The nanobody covered a loop-rich surface of D,D-heptose 1,7-bisphosphate phosphatase from Bacillota. Most of this surface came from one stretch near the target's N terminus, where acidic side chains lay among hydrophobic ones and exposed backbone, and aspartates from later loops bordered it. Every structure and binding effect described here was computed rather than measured.

Target sequence: MKVAFLDRDGTINLDYPDMDWKNVENPILLDGAITGMKLLNNQGFEIIIVSNQYIIGEGVITFEQFNSFHNQLLEVLAINNIRVLDSFICPHSRTDNCECCKPKTGLILQAIEKYPHIDLSESIMCGDSVSDLKCAKTMGLKFYGIDFGENAIKDLSCLPTLVR

Starting nanobody: EVQLVESGGGLVQPGRSLTLSCAASGFDSSIKYMGWYRQAPGKQRELVAAIGSVSAAYADSVKGRFTISRDNAKNSIYLQMNSLRPEDTALYYCAARSRHRISDPYWGQGTQVTVSS

Here is the predicted structure of the unmutated complex.
Amino acid sequence: MKVAFLDRDGTINLDYPDMDWKNVENPILLDGAITGMKLLNNQGFEIIIVSNQYIIGEGVITFEQFNSFHNQLLEVLAINNIRVLDSFICPHSRTDNCECCKPKTGLILQAIEKYPHIDLSESIMCGDSVSDLKCAKTMGLKFYGIDFGENAIKDLSCLPTLVR
Amino acid sequence: EVQLVESGGGLVQPGRSLTLSCAASGFDSSIKYMGWYRQAPGKQRELVAAIGSVSAAYADSVKGRFTISRDNAKNSIYLQMNSLRPEDTALYYCAARSRHRISDPYWGQGTQVTVSS
């Protein structure tokens, strides 16, 4: 099973400064996100969302607010015939020294534990920050950055593994 | 040079409507996301609404009353504010960003909205 591990905020949907998240009810998808995710599914990638959500542990939003936003995102994706296999999030404060906050690898390890047939050598990771790149490097995942890094792409529709 | 010019603020009675406008200029093609923020006296600036290419997001306090819209040909956004309440009294700012979370938004000068009888 080959997987595209996708960061959420700044990769799939519009990101915001931490305190703005108090007032964000629903997602705005980034250009190329729907097209790119459809192509990923059509080319045999399962999609797993991996996201740092430290604003939960830091008290900016509640877990209920997070769930409402995330479920609306999954609904928009489902309406567009995009299959998301699972989502793994880190809700911990940045000072909690948890094992799951990227660049630590706990979210990827949770995915492998739940889906032991994941083949990392055929899988990719995409994100918009250094924490995503470092997480991918530690796990040996090929990494593509949104306007970022050596394998920079404009948006998800520009992933070089996609055939149009 | 990126410039944002807000207009349409004023004094209105509760229950009435206003339309705010924001004209943007000096953008490159990377500035795709715009929004409205507001700051009431003694409070922090807060997001009111944001808009991308095809969809919009709203703060819970304005959902159903306010509508953000966009005219890409004019690089302008609008905020239709219906059923105004005294709690909507604030300085309203237009914001624009080139992408994601990454950089400070470009800010307008603000336009005052005052809702009182």

Numbering ran sequentially along each chain, with no antibody scheme. Each variant was compared with the baseline, the best design up to that point.

Tyrosine 33 to asparagine, together with arginine 99 to aspartate, was predicted to weaken binding greatly. In CDR1, Tyr33 had rested against target Leu14 and Leu30 and hydrogen-bonded to the backbone of Asp31, while Arg99 in CDR3 had formed a salt bridge with target Asp147. The variant could not be placed reliably. Losing the aromatic ring and setting one carboxylate opposite another were both plausible causes.

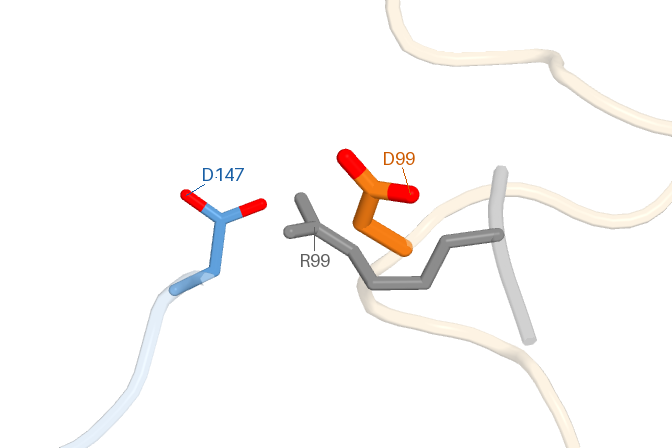
Arginine 99 to aspartate is laid onto the baseline pose beside target Asp147, with the old side chain gray, the new one orange and the target blue. These views use one predicted model apiece and draw its polar contacts as dashes; the discussion ignores those that don't recur across predictions.

Alanine 50 to isoleucine, serine 53 to lysine and tyrosine 58 to aspartate had a strongly negative predicted effect. Of these CDR2 residues, Ser53 had hydrogen-bonded to target Asp31, whereas Ala50 and Tyr58 had only grazed the surface. No dependable pose emerged. Isoleucine may have crowded target Tyr16 and Ile28, or aspartate may have been repelled by target Glu25, but the three effects could not be separated.

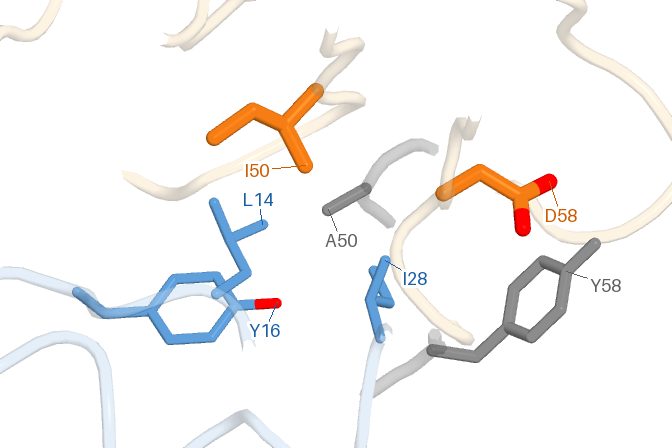
Alanine 50 to isoleucine and tyrosine 58 to aspartate are shown with target Leu14, Tyr16 and Ile28.

Histidine 100 to asparagine was far inferior by the score. His100 had only brushed target Asp128. Asn100 hydrogen-bonded to that residue and to the backbone of Gly10, lay against Leu30, and paired its own backbone with that of target Asp15. Meanwhile, binder Arg99 lost its salt bridge to target Asp147. That loss may have outweighed the new bonds, which on their own would have suggested a gain.

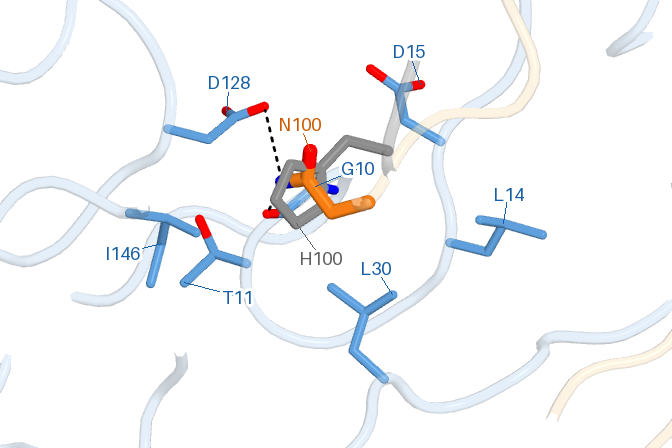
Histidine 100 to asparagine is shown among target Gly10, Asp15, Leu30 and Asp128.

Alanine 57 to histidine was predicted to be highly deleterious. The methyl group of this CDR2 alanine had fitted against target Asn26 and Ile28, and with histidine the binder had no reliable placement. A rigid ring was probably too bulky for the space beside this target loop.

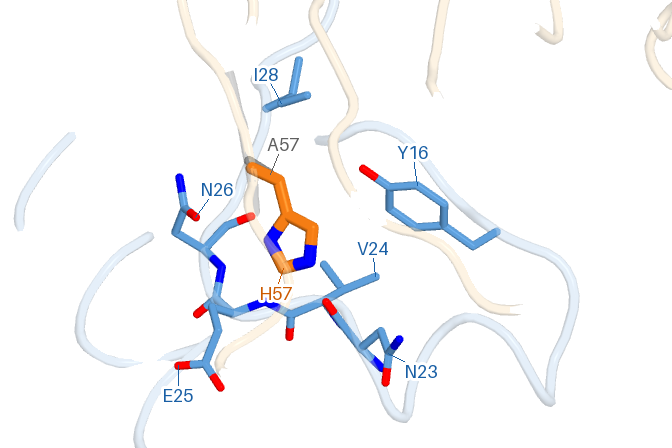
Alanine 57 to histidine is laid onto the baseline pose near target Asn23 through Asn26 and Ile28.

Alanine 57 to asparagine, histidine 100 to asparagine and isoleucine 102 to methionine were together predicted to strengthen binding. Asn57 hydrogen-bonded to the target backbone at Asn23, Glu25 and Asn26, a role suited to a compact amide that can both donate and accept. Asn100 made the same contacts as it had alone. Where Ile102 had made no lasting contact, Met102 lay against target Leu14 and Tyr16 and formed a backbone hydrogen bond with Asp15. Binder Ser53 and Arg97 lost their hydrogen bonds to the target.

Since Asn100 alone had fared badly, the gain presumably depended on Asn57, Met102 or both. All three substitutions entered the baseline.

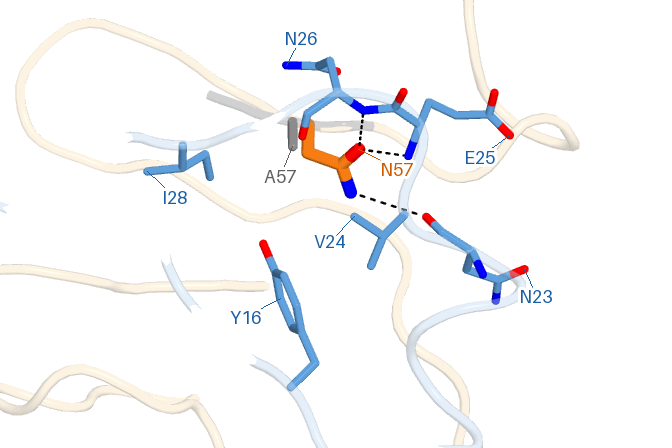
Alanine 57 to asparagine is shown with target Asn23, Val24, Glu25, Asn26 and Ile28.

For arginine 101 to serine, the predicted effect was strongly negative. Arg101 had stretched along target Asp15 and Tyr16 and formed a salt bridge with Asp15. Serine offered neither the reach nor the charge, which probably explained why no credible complex was obtained.

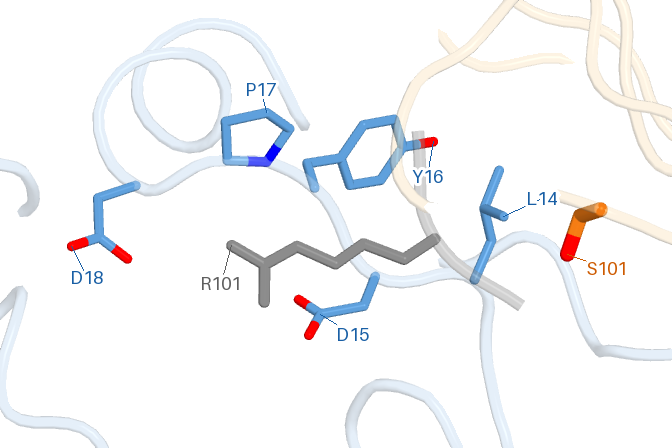
Arginine 101 to serine is laid onto the baseline pose beside target Leu14 through Asp18.

Lysine 32 to glutamate was predicted to weaken binding severely. Lys32 had leaned on target Asp31 and paired with its charge, and after the reversal the binder's position was uncertain. Repulsion between neighboring carboxylates was a likely cause.

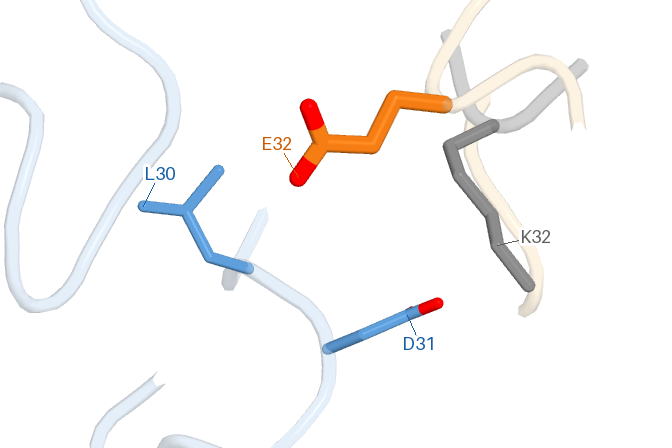
Lysine 32 to glutamate is laid onto the baseline pose near target Leu30 and Asp31.

The variant combining serine 55 to aspartate with asparagine 100 to leucine was inferior by the score. Asp55 engaged the target more than serine had, touching Ile28 and hydrogen-bonding to the backbone of Leu29. Leu100, however, gave up the asparagine's hydrogen bonds and sat against target Asp147. Target Asp15 also lost its salt bridge with binder Arg101 and its backbone bond with Met102, so a disturbed CDR3 seemed the likelier source of the cost.

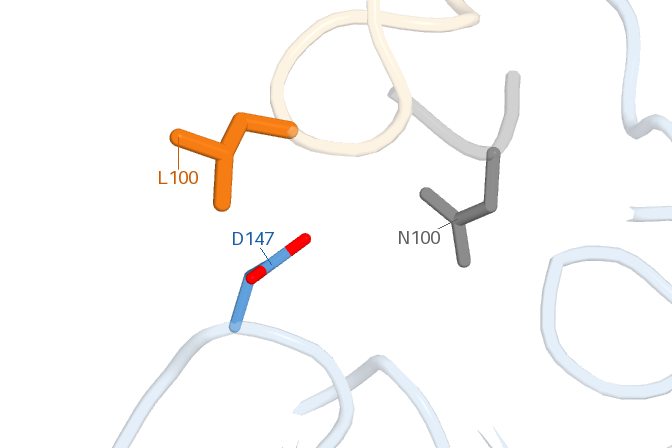
Asparagine 100 to leucine is shown near target Asp147, with the old binder laid onto the new pose.

Alanine 59 to lysine was predicted to be strongly deleterious. Ala59 had rested on target Asn23, and lysine hydrogen-bonded to it instead. The backbone bond from binder Leu47 to that asparagine disappeared, as did the close contact of binder Lys32 with target Asp31, although Ser53 regained its bond there. A long, charged side chain may have suited this spot poorly, but these small exchanges did not explain so large a drop.

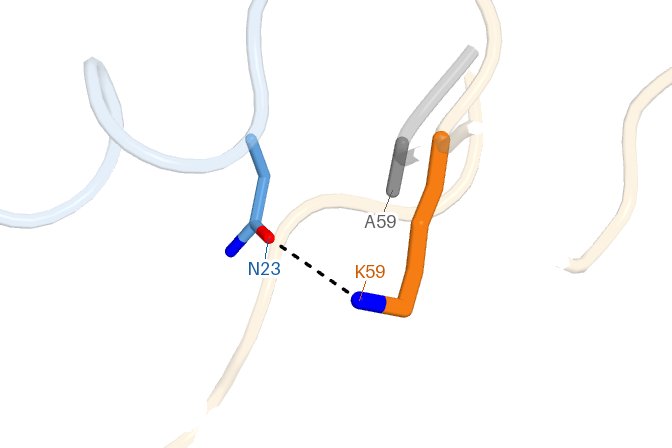
Alanine 59 to lysine is shown beside target Asn23.

Alanine 59 to glutamine with serine 98 to asparagine had a positive predicted effect, and both were carried forward. Gln59 lay against target Asn23 as alanine had, and position 98 made no persistent contact before or after. Binder Lys32 lost its packing and salt bridge with target Asp31, and binder Leu47 lost its bond to Asn23. The contacts did not account for the gain, though they showed that those interactions were dispensable here.

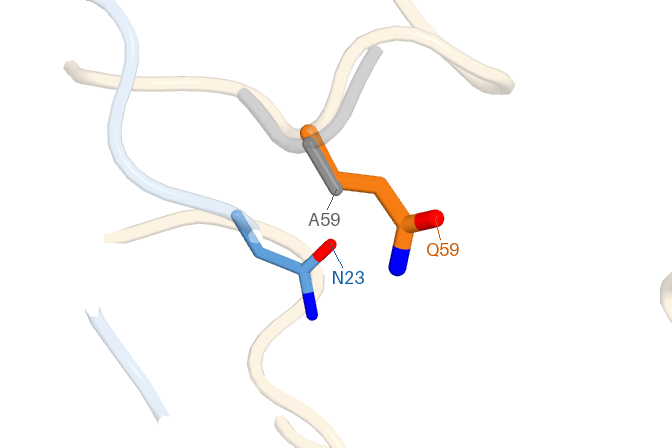
Alanine 59 to glutamine is shown beside target Asn23.

Asparagine 100 to aspartate was predicted to weaken binding sharply. The side chain kept nearly the same shape, yet the variant could not be positioned with confidence. Asparagine's amide could donate hydrogen bonds to target Asp128 and the Gly10 backbone. Aspartate could not, and it probably brought a negative charge too close to Asp128.

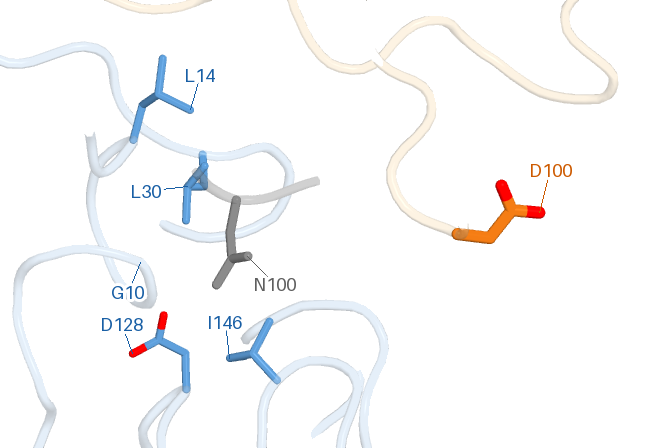
Asparagine 100 to aspartate is laid onto the baseline pose among target Gly10, Leu14, Leu30, Asp128 and Ile146.

Lysine 32 to tyrosine, serine 55 to glycine and asparagine 100 to arginine gave a variant far inferior by the score. Neither Tyr32 nor Arg100 kept a stable hold on the target, and Gly55 only skimmed target Ile28. The binder shifted, its Arg97 gaining a salt bridge to target Asp20 while its Arg101 stopped packing against target Asp15. Arginine was possibly too long for the site Asn100 had filled, despite a charge suited to the acidic surroundings.

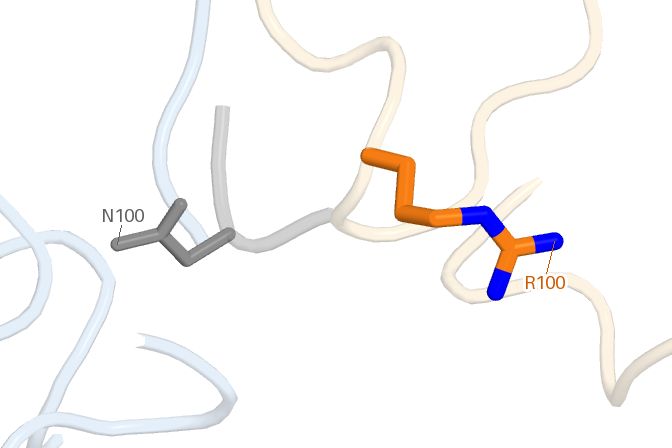
Asparagine 100 to arginine is shown with the old binder laid onto the new pose and no target residue close enough to draw.

Serine 55 to glycine alone was predicted to be beneficial and joined the baseline. Neither residue made more than glancing contact, but the neighboring binder Val54 gained a backbone-to-backbone hydrogen bond with target Leu29, and binder Ser53 and Lys32 renewed contact with target Asp31. Some contacts lapsed, including the bond from the backbone of binder Ala56 to target Asn26. Glycine's conformational freedom may have let CDR2 settle more favorably, a benefit apparently masked in the preceding variant.

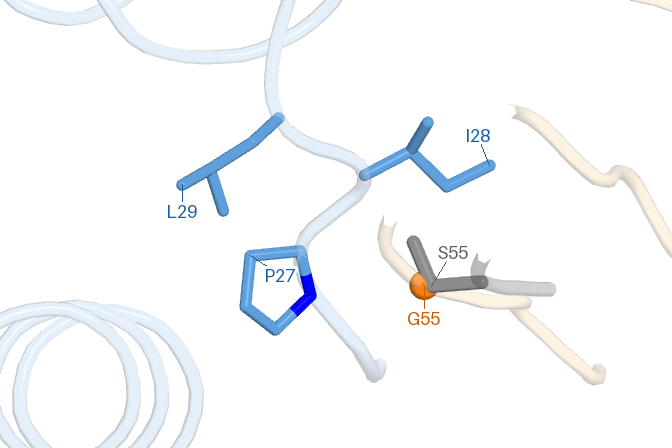
Serine 55 to glycine is shown with target Pro27, Ile28 and Leu29.

Alanine 56 to threonine, glutamine 59 to alanine and serine 103 to glutamate were predicted to be neutral as a set, and the baseline stayed. Thr56 remained peripheral, Ala59 still lay against target Asn23, and Glu103 made fuller contact with target Pro17. The binder's framework residues Glu46 and Leu47 regained hydrogen bonds to Asn23. Either these changes mattered little or their effects cancelled.

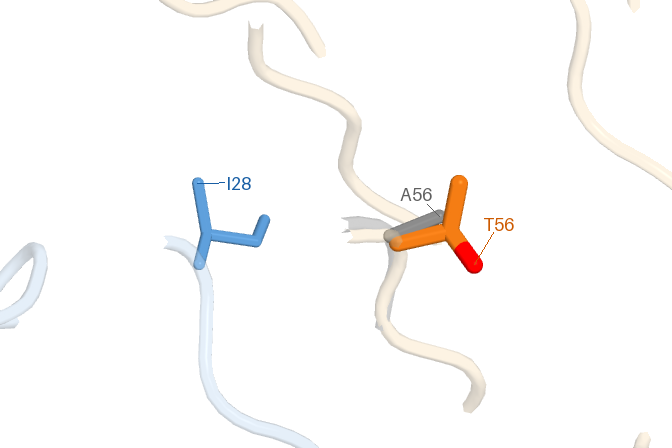
Alanine 56 to threonine is shown beside target Ile28.

With asparagine 100 to arginine, arginine 101 to lysine and aspartate 104 to glutamate, the predicted effect was negative. Arg100 traded the asparagine's network for a faint contact with target Asp147. Lys101 still lay along target Asp15 and Tyr16, but its salt bridge moved to Asp18 and it hydrogen-bonded to target Tyr54. Position 104 stayed unengaged. Binder Met102 lost its packing on target Leu14 and its backbone bond to Asp15, suggesting that CDR3 was less well seated.

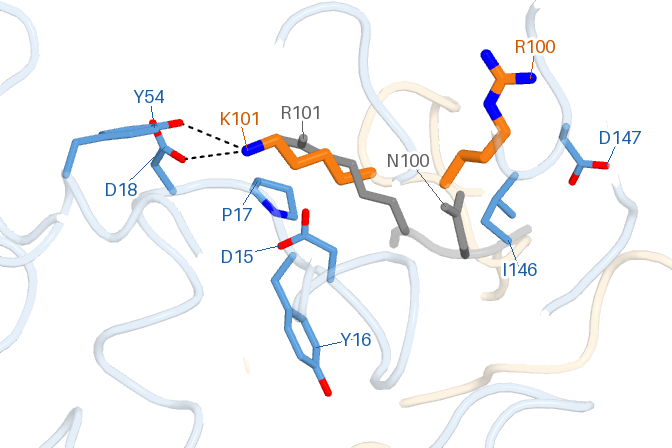
Asparagine 100 to arginine and arginine 101 to lysine are shown with target Asp15, Tyr16, Asp18, Tyr54 and Asp147.

Asparagine 57 to arginine plus asparagine 100 to valine was predicted to be severely deleterious. Both asparagines had hydrogen-bonded to target backbone, and without them no trustworthy pose was found. Arginine may have been too large at 57, as histidine seemed to be, while valine had no polar group to offer target Gly10 or Asp128.

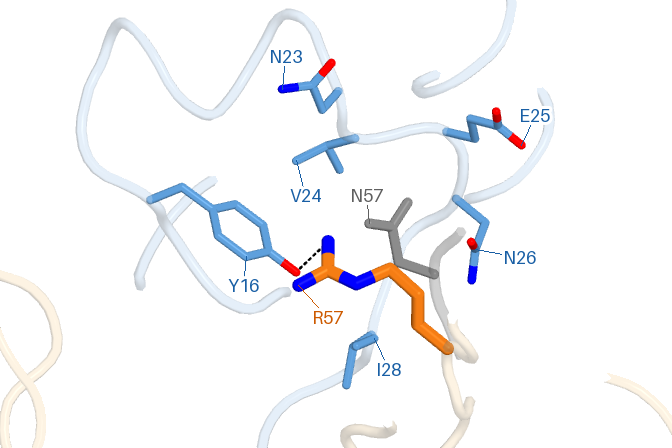
Asparagine 57 to arginine is shown with target Tyr16, Asn23 through Asn26 and Ile28.

The best design overall was the baseline carrying Gly55, Asn57, Gln59, Asn98, Asn100 and Met102. It was far superior to the start by the score, and its interface was predicted with confidence.

Final nanobody: EVQLVESGGGLVQPGRSLTLSCAASGFDSSIKYMGWYRQAPGKQRELVAAIGSVGANYQDSVKGRFTISRDNAKNSIYLQMNSLRPEDTALYYCAARNRNRMSDPYWGQGTQVTVSS

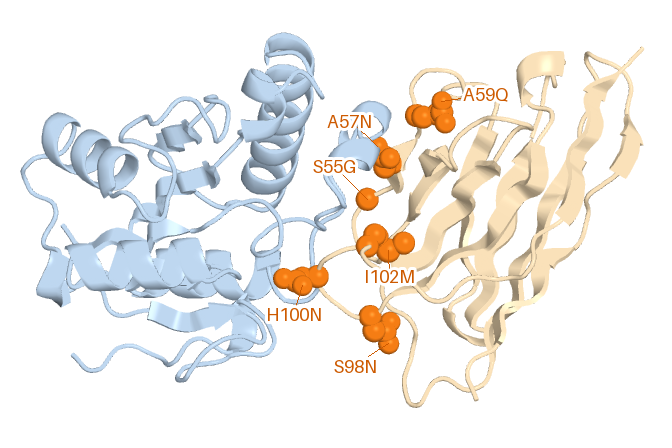
The whole final complex is shown with the target pale blue, the binder pale orange and the side chains that differ from the start as orange spheres.

The predictions favored a binder that hydrogen-bonded to the target's exposed loop backbone, covered its hydrophobic side chains and respected its negative charge. In CDR3, that meant arginines at 99 and 101, facing target Asp147 and Asp15, and a flexible hydrophobic methionine at 102, over Leu14 and Tyr16. A small neutral amide suited position 100, although asparagine was favored only when it arrived with Asn57 and Met102. From then on, every variant that replaced it was inferior.

In CDR2, the predictions favored a compact asparagine at 57 and glycine at 55, with Ser53 bonding to target Asp31 and Val54 to the Leu29 backbone. Elsewhere on the binder, aromatic Tyr33 covered target Leu14, Ile28 and Leu30, while framework Tyr37 and Leu47 met target Asp20 and Tyr16, though none of these three was varied alone. The clearest things to avoid were acidic side chains at binder positions 32 and 100, a bulky ring at 57, lysine at 59 and a short, uncharged residue at 101.